Nanobody designs against a pyocin knob domain-containing protein

The target was a pyocin knob domain-containing protein from Phocaeicola vulgatus.

Target sequence: MIQILLGELMKFFPIKGGINPGTDLNTIGGAGIYNLSGEYTNAPFSQSWGNLIVLSDGSKTQIVTEYTGSTFSIFIRGDNSRKWYKVNLTKDI

Starting nanobody, numbered sequentially rather than by an antibody scheme: QVKLEESGGGLVQAGRSLRLSCAASEHFSSFLAMGWFRQAPGKERESVAVILIDNDETSYADSVKGRFTISRDNAKKTLYLQMNSLKPEDTAVYYCAAMSKSNIFRPSWGQGTQVTVSS

Here is the predicted structure of the unmutated complex.
């Protein structure tokens, strides 16, 4: 069944679901895609909606998207400082 | 497609209260999260309050903490925002939003309801 094969492929980079508000993003190390809906410790936004992407188990690299319906932002971190860097975006042409 | 319909907005004096409602076309069990956003004229839309459906964990913007309360009624498929001690700065279009378990990448949006707080 093609659906069984697709299920096996999703195990390599899983969609992890939601993270409870208040969670410290520094503690999230499992590879995958998480939903962010609320306020989080060590997040690049105060209270908003978005996704957290962890590229591989044990990687310090984290990518956060934020969407408010009127804006879309991307933040990246990966060094030992754990500081977020905002990506400058240019509007679609 | 999820449909969300807000109601309960209007003109209200500062210090008073309003309750917003948002009727959903699906049972809440299909959602990870629901919430309220607002957009004032000339400003970016901002998240106001969120509730995680599976465990009722909530989060609020600093500007509304202690004044606003998000809640829901699963049987009525309705999300609420109780807004107390309203301020002119709360004047905005308020949007209901829902994040489906089947698509965690962007929410579905309602059409918005206007709240105007006069001084």
């Amino acid at each position: 069944m093609i659906q069984i094969l697709l299920g096996e492929l999703m195990k390599f980079f899983p969609i992890k679901g939601g993270i409870n508000p208040g969670t410290d993003l520094n503690t999230i190390g499992g590879a995958g895609i998480y939903n962010l809906s609320g306020e989080y410790t060590n997040a690049p936004f105060s209270q908003s909606w978005g996704n957290l992407i962890v590229l591989s188990d044990g990687s310090k690299t984290q990518i956060v998207t934020e969407y408010t319906g009127s804006t879309f932002s991307i933040f990246i971190r990966g060094d030992n400082s754990r500081k977020w860097y905002k990506v400058n975006l240019t509007k679609d042409i | 497609q999820v449909k969300l319909e807000e109601s309960g907005g209007g003109l209200v004096q500062a210090g008073r209260s309003l309750r917003l409602s948002c009727a959903a076309s699906e049972h809440f069990s299909s959602f990870l999260a629901m919430g309220w956003f607002r957009q004032a004229p000339g400003k970016e839309r901002e998240s106001v309050a969120v509730i995680l459906i599976d465990n009722d964990e909530t989060s609020y913007a600093d500007s509304v903490k202690g004044r606003f309360t998000i809640s829901r009624d699963n049987a009525k498929k309705t999300l609420y925002l109780q807004m107390n001690s309203l301020k002119p700065e709360d004047t905005a279009v308020y949007y209901c939003a829902a994040m489906s378990k089947s698509n965690i990448f962007r929410p579905s949006w309602g059409q918005g309801t206007q709240v105007t707080v006069s001084s």

All structures and binding outcomes here are computer predictions, not measurements.

The starting nanobody served as the first template, meaning the best design so far. The first trial put phenylalanine in place of Ile104, leucine in place of Phe105 and proline in place of Arg106, all in CDR3. For this variant, binding probably deteriorated. Ile104 had lain against the target's Ile15, Ile33 and Asn35, Phe105 had met its Ile33, and both had made backbone hydrogen bonds to it, while Arg106 only grazed its Tyr67. The variant could not be placed reliably, leaving the cause open.

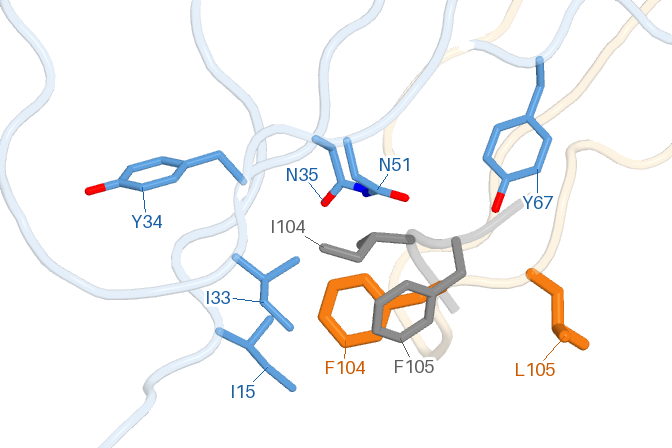
Phenylalanine in place of Ile104 and leucine in place of Phe105 near the target's Ile15, Ile33 and Asn35, with old side chains gray, new ones orange and target residues blue. The close-ups each come from a single predicted structure, whose polar contacts are dashed; some don't hold up in repeat predictions, and the text doesn't count them.

When asparagine was introduced in place of Gly35 in CDR1, along with tyrosine in place of Phe105, the predicted complex was weaker. Gly35 had just reached the target's Trp49. No dependable structure emerged, but a new side chain there might have been crowded, or the tyrosine hydroxyl poorly accommodated near the target's Ile33.

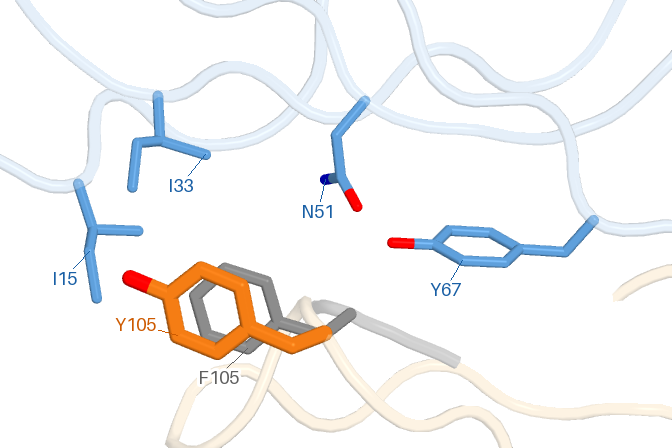
Tyrosine in place of Phe105, with the target's Ile15, Ile33, Asn51 and Tyr67.

The modeled complex suggested that histidine in place of Gly35, with isoleucine in place of Phe105, greatly loosened binding. The binding geometry was again uncertain. Added bulk near the target's Trp49 and loss of the aromatic ring beside its Ile33 were both plausible causes.

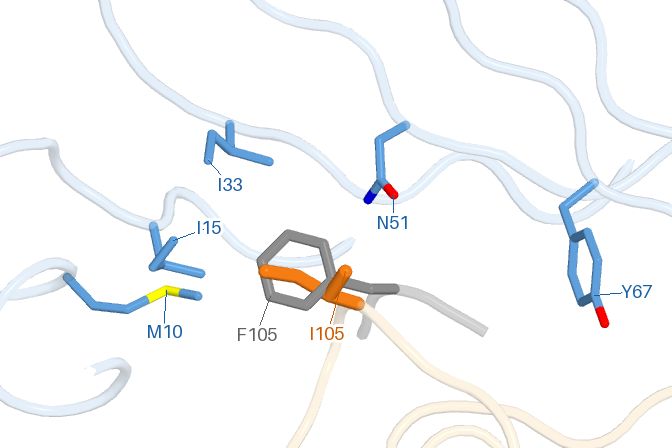
Isoleucine in place of Phe105, with the target's Ile15, Ile33 and Tyr67.

According to the prediction, a variant with glycine in place of Asn55, leucine in place of Ser59 and alanine in place of Pro107 bound far worse than the template. In CDR2, Asn55 had hydrogen-bonded to the target's Asn20, and Ser59 to the backbone of its Glu39. Pro107 in CDR3 had rested on the target's Trp49 and Tyr67. Each substitution removed a chemical group in use, but without a trustworthy structure their effects could not be traced.

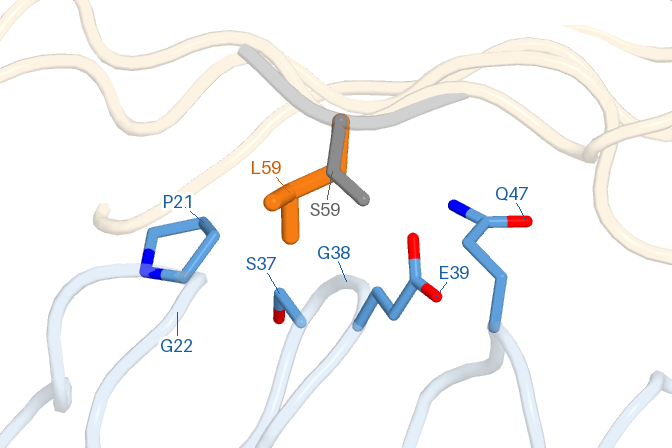
Leucine in place of Ser59, laid onto the earlier design's pose near the target's Pro21, Gly38 and Glu39.

According to the structural model, glutamate in place of Val50 in CDR2 sharply decreased binding. Valine had sat against the target's Ser37 and Trp49. Although the variant found no convincing orientation, the likely problem was the cost of stripping water from a carboxylate to bury it beside an indole ring.

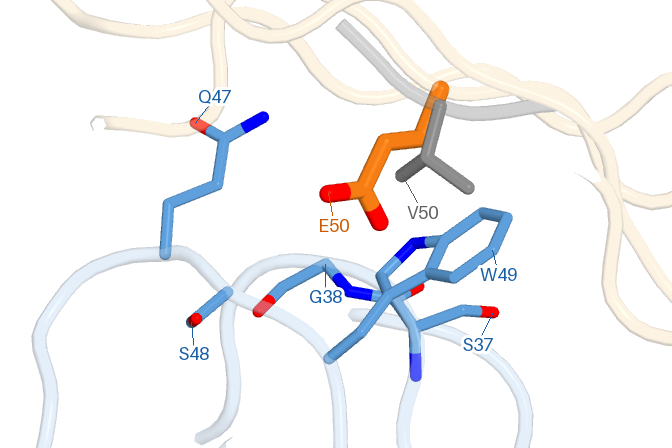
Glutamate in place of Val50, with the target's Ser37, Gly38 and Trp49.

For the variant with glutamine in place of Leu52 in CDR2, binding probably improved. Leucine had simply leaned on the target's Asn20 and Pro21. Glutamine kept the Pro21 contact and added a hydrogen bond to the backbone of the target's Ser37, suggesting that this loop-rich patch rewarded an amide able to reach its main chain. This variant became the template.

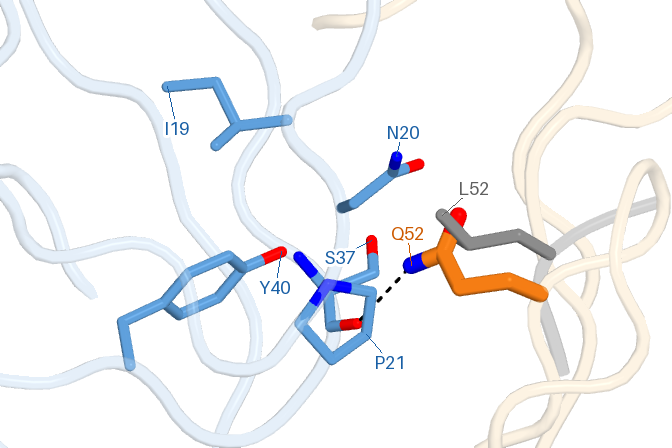
Glutamine in place of Leu52, with the target's Asn20, Pro21 and Ser37.

When isoleucine was introduced in place of Val50 and leucine in place of Ile104, the predicted complex was tighter. Ile50 kept valine's contacts with the target's Ser37, Gly38 and Trp49, and its extra carbon extended them to Ser48. Leu104 touched less than its predecessor, retaining only the target's Asn35, while the binder's Gln52 gained a hydrogen bond to the backbone of the target's Ile19. Fuller packing at position 50 was the more apparent explanation, though neither substitution was tested alone. Both were carried forward.

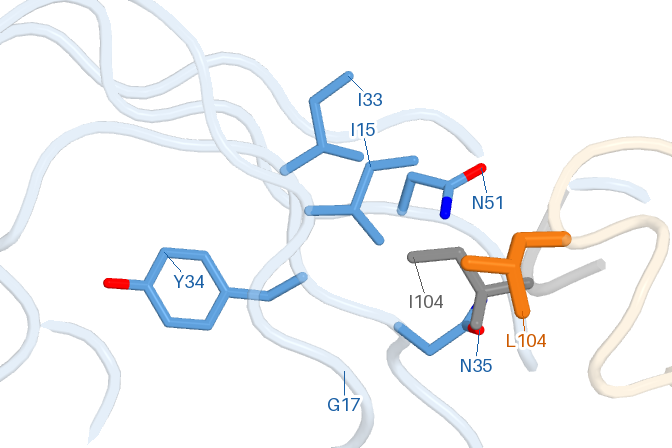
Leucine in place of Ile104, with the target's Ile15, Ile33, Asn35 and Asn51.

Modeling suggested that tyrosine in place of Ser59, methionine in place of Ala97 and tyrosine in place of Ala98 together loosened binding greatly. Ser59 had fitted against the target's Gly38 and bonded to its Glu39 backbone. At the base of CDR3, Ala97 had contacted the target's Trp49 and Ala98 had brushed it. All the replacements were much larger, so crowding was possible, but no reliable complex was available to show it.

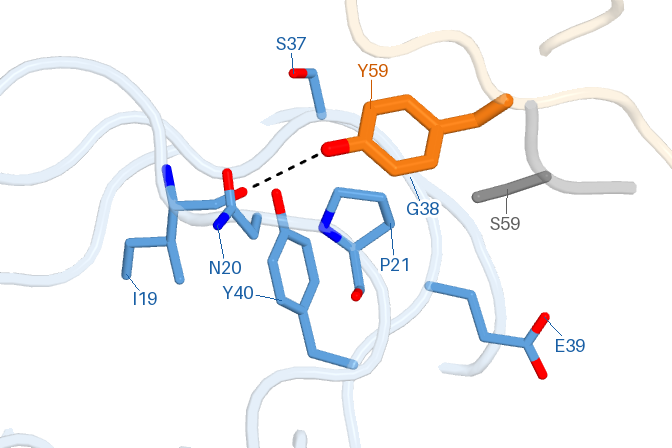
Tyrosine in place of Ser59, with the target's Pro21, Gly38 and Glu39.

A variant with valine in place of both Ile50 and Glu57, in CDR2, was predicted to bind far worse than the template. Val50 kept the target's Ser37 and Trp49 but no longer reached Gly38 or Ser48. Val57 met the target's Pro21, as glutamate had, and the binder's Asn55 lost its hydrogen bond to the target's Asn20. The result fitted a preference for isoleucine at position 50 without isolating it.

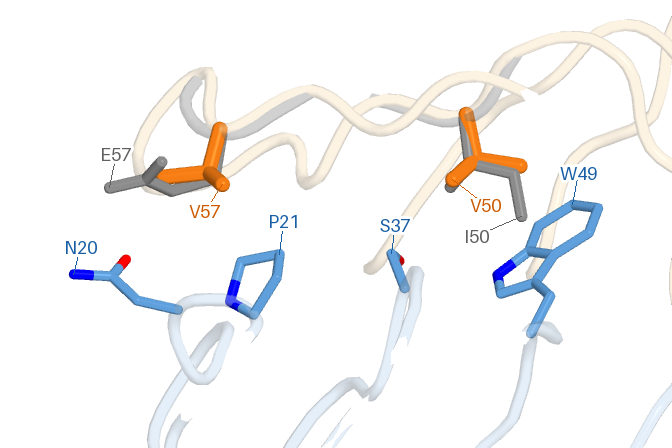
Valine in place of Ile50 and Glu57, with the old binder laid onto the new pose near the target's Pro21, Ser37 and Trp49.

In the structural model, glutamate in place of Leu104 decreased binding substantially. Leucine had lain against the target's Asn35, which glutamate scarcely reached. Despite some new contacts elsewhere, the binder's Ile50 lost the target's Trp49, and Gln52 lost its hydrogen bonds to the target's Ile19 and Tyr40. A charged group near the hydrophobic patch around the target's Ile15 may have unsettled the wider interface.

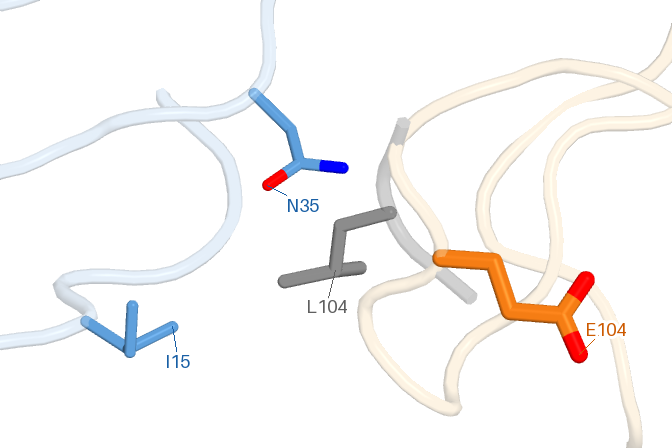
Glutamate in place of Leu104, with the target's Ile15 and Asn35.

With isoleucine in place of Glu57 and proline in place of Thr58, binding probably improved. Ile57 contacted the target's Pro21 as glutamate had, but offered a nonpolar surface arguably better suited to that ring. Position 58 made no lasting target contact before or after, so any benefit from proline was presumably indirect, perhaps a stiffer backbone. The binder's framework also gained backbone hydrogen bonds, from Arg45 to the target's Thr68 and from Ala61 to its Gln47. The pair entered the template with their contributions unresolved.

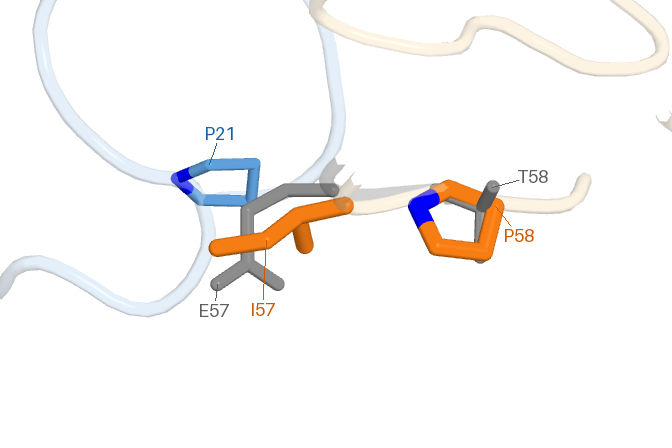
Isoleucine in place of Glu57 and proline in place of Thr58, with the target's Pro21.

When aspartate was introduced in place of Ala33 in CDR1, threonine in place of Ile57 and leucine in place of Phe105, the predicted complex was much weaker. Alanine had touched the target's Trp49, and aspartate hydrogen-bonded to both that residue and Ser37. Thr57 still met the target's Pro21, but Leu105 held none of phenylalanine's contacts with the target's Ile15, Ile33 and Asn51. The new hydrogen bonds apparently could not offset some combination of lost packing and partly buried charge.

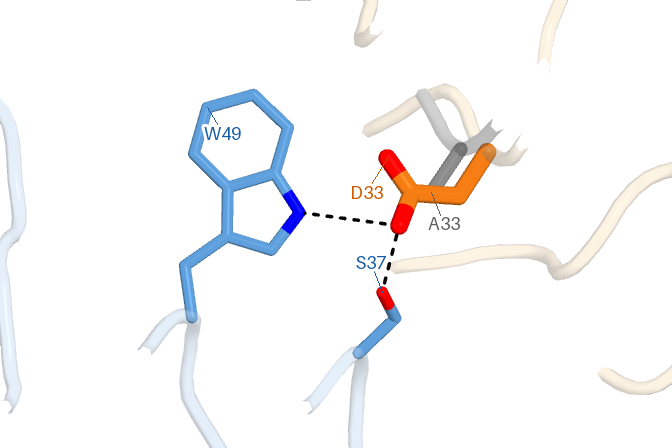
Aspartate in place of Ala33, with the target's Ser37 and Trp49.

The modeled complex suggested that tyrosine in place of Ala97, with asparagine in place of Phe105, loosened binding. Tyr97 remained against the target's Trp49, but Asn105 left its Ile15 and Ile33 and only skimmed Asn51. The binder's Glu44 and Arg45 also lost hydrogen bonds to the target's Ser70 and Thr68, respectively. Either the uncovered hydrophobic patch or a shift forced by the bulky tyrosine could have been responsible.

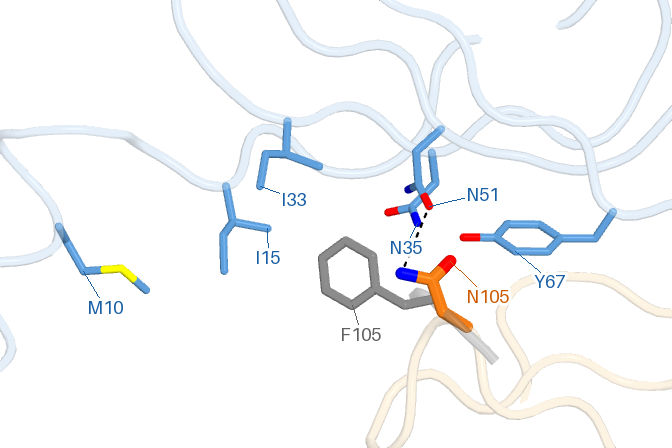
Asparagine in place of Phe105, with the target's Ile15, Ile33 and Asn51.

According to the prediction, the variant with arginine in place of Ser59 bound far worse than the template. Serine had nestled among the target's Gly38, Glu39 and Gln47, bonding to the Glu39 backbone. Arginine might seem a natural partner for that glutamate, but no credible complex formed. Together with the earlier leucine and tyrosine variants, this single substitution suggested that the site needed a small hydrogen-bonding side chain.

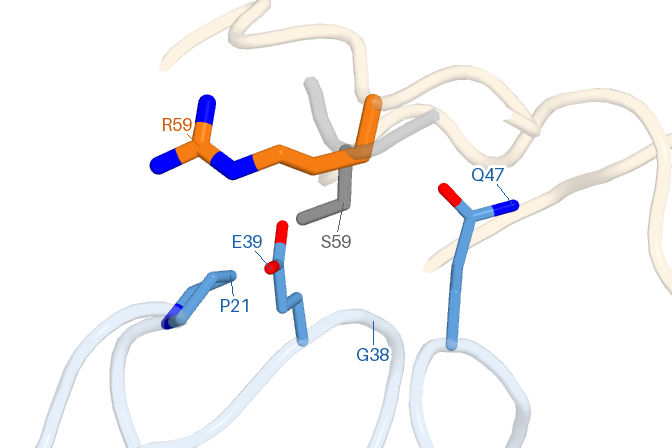
Arginine in place of Ser59, with the target's Gly38, Glu39 and Gln47.

According to the structural model, phenylalanine in place of Gln52 and tyrosine in place of Phe105 decreased binding. Phe52 spread across the target's loop from Gly18 to Pro21, but gave up glutamine's hydrogen bonds to the target's Tyr40 and to the backbone of its Ile19 and Ser37. Tyr105 retained the contacts phenylalanine had made. The lost polar bonds were therefore the likelier cause, consistent with glutamine's earlier advantage over leucine.

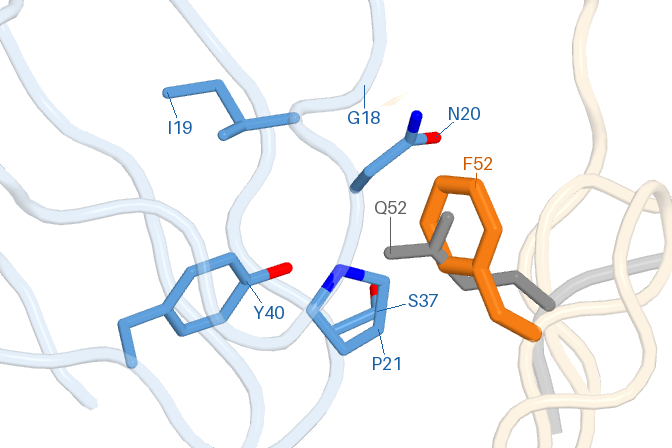
Phenylalanine in place of Gln52, with the target's Ile19, Pro21, Ser37 and Tyr40.

For the variant with valine in place of Ile50, proline in place of Gln52 and leucine in place of Met99 in CDR3, binding probably deteriorated severely. Val50 lost the target's Gly38 and Trp49, and Pro52 touched its Pro21 and Ser37 without any of glutamine's hydrogen bonds. Leu99 met the target's Trp49 as methionine had. The visible losses pointed to CDR2, although leucine could not be cleared.

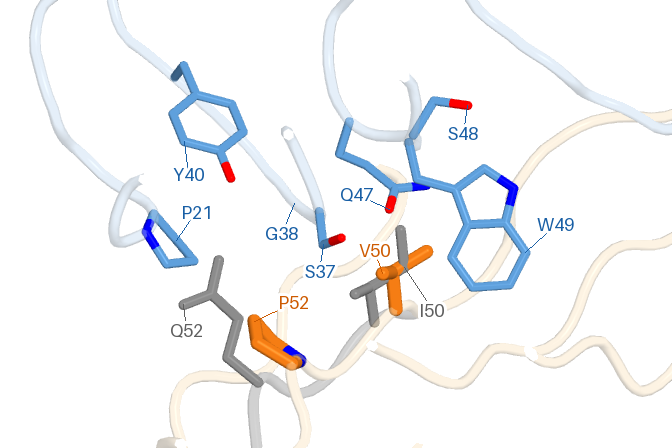
Valine in place of Ile50 and proline in place of Gln52, with the target's Pro21, Ser37, Tyr40 and Trp49.

When leucine was introduced in place of Met34 in CDR1, predicted binding was essentially no different. Both side chains had only marginal contact with the target's Trp49, so this conservative exchange probably mattered little to the interface. The template kept methionine.

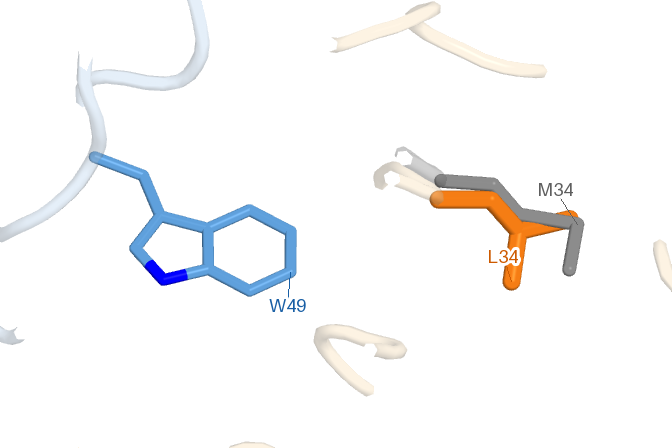
Leucine in place of Met34, with the target's Trp49.

The modeled complex suggested that glutamine in place of Leu32 in CDR1, serine in place of Ala97 and leucine in place of Ala98 tightened binding. Ser97 kept alanine's contact with the target's Trp49 and added a hydrogen bond to it, and the binder's Trp109 also came against that ring. Gln32 traded leucine's packing with the target's Asn35 for glancing contacts, while Leu98, like alanine, hardly reached Trp49. The serine bond was an appealing explanation, but no variant isolated it. All three substitutions were kept.

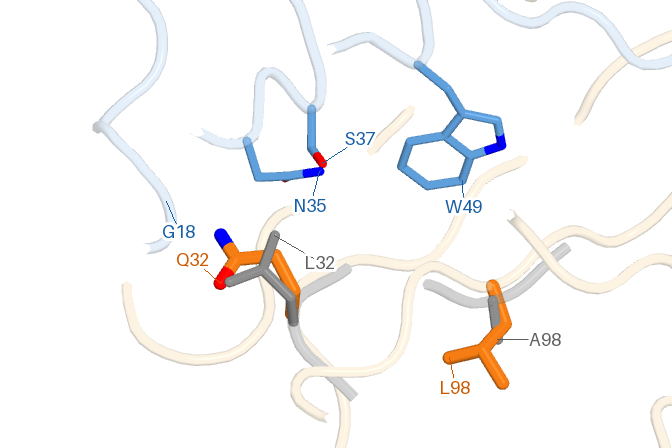
Glutamine in place of Leu32 and leucine in place of Ala98, with the target's Gly18, Asn35, Ser37 and Trp49.

That variant was the best overall, with a confidently modeled interface and predicted binding far better than at the start. It had acquired Gln32, Ile50, Gln52, Ile57, Pro58, Ser97, Leu98 and Leu104.

Final sequence: QVKLEESGGGLVQAGRSLRLSCAASEHFSSFQAMGWFRQAPGKERESVAIIQIDNDIPSYADSVKGRFTISRDNAKKTLYLQMNSLKPEDTAVYYCSLMSKSNLFRPSWGQGTQVTVSS

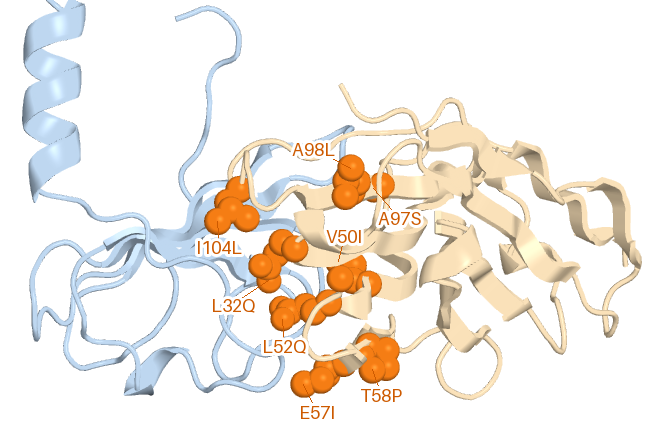
The whole final complex, with the target pale blue, the binder pale orange and side chains that differ from the start as orange spheres.

The predictions favored a binder that surrounded the target's Trp49 with largely nonpolar side chains: Ala33, Phe37, Ile50, Met99, Pro107 and Trp109, joined by a small hydrogen-bonding serine at 97. Along the target's loops, they favored glutamine at 52 and serine at 59 to bond with the main chain, and isoleucine at 57 against the target's Pro21. The binder's Asn55 bonded to the target's Asn20, while framework residues Glu44, Arg45 and Ser47 held the target's Thr68, Ser70 and Gln47. In CDR3, the favored arrangement was an aliphatic residue at 104 beside the target's Asn35 and phenylalanine at 105 over its Ile15 and Ile33.

The clearest things to avoid, each predicted to be very costly on its own, were glutamate at binder position 50 or 104 and arginine at 59. Every variant that replaced Gly35, Phe105 or the acquired Gln52, or put a large residue at 59 or 97, also fared worse, though most of that evidence came from combined substitutions.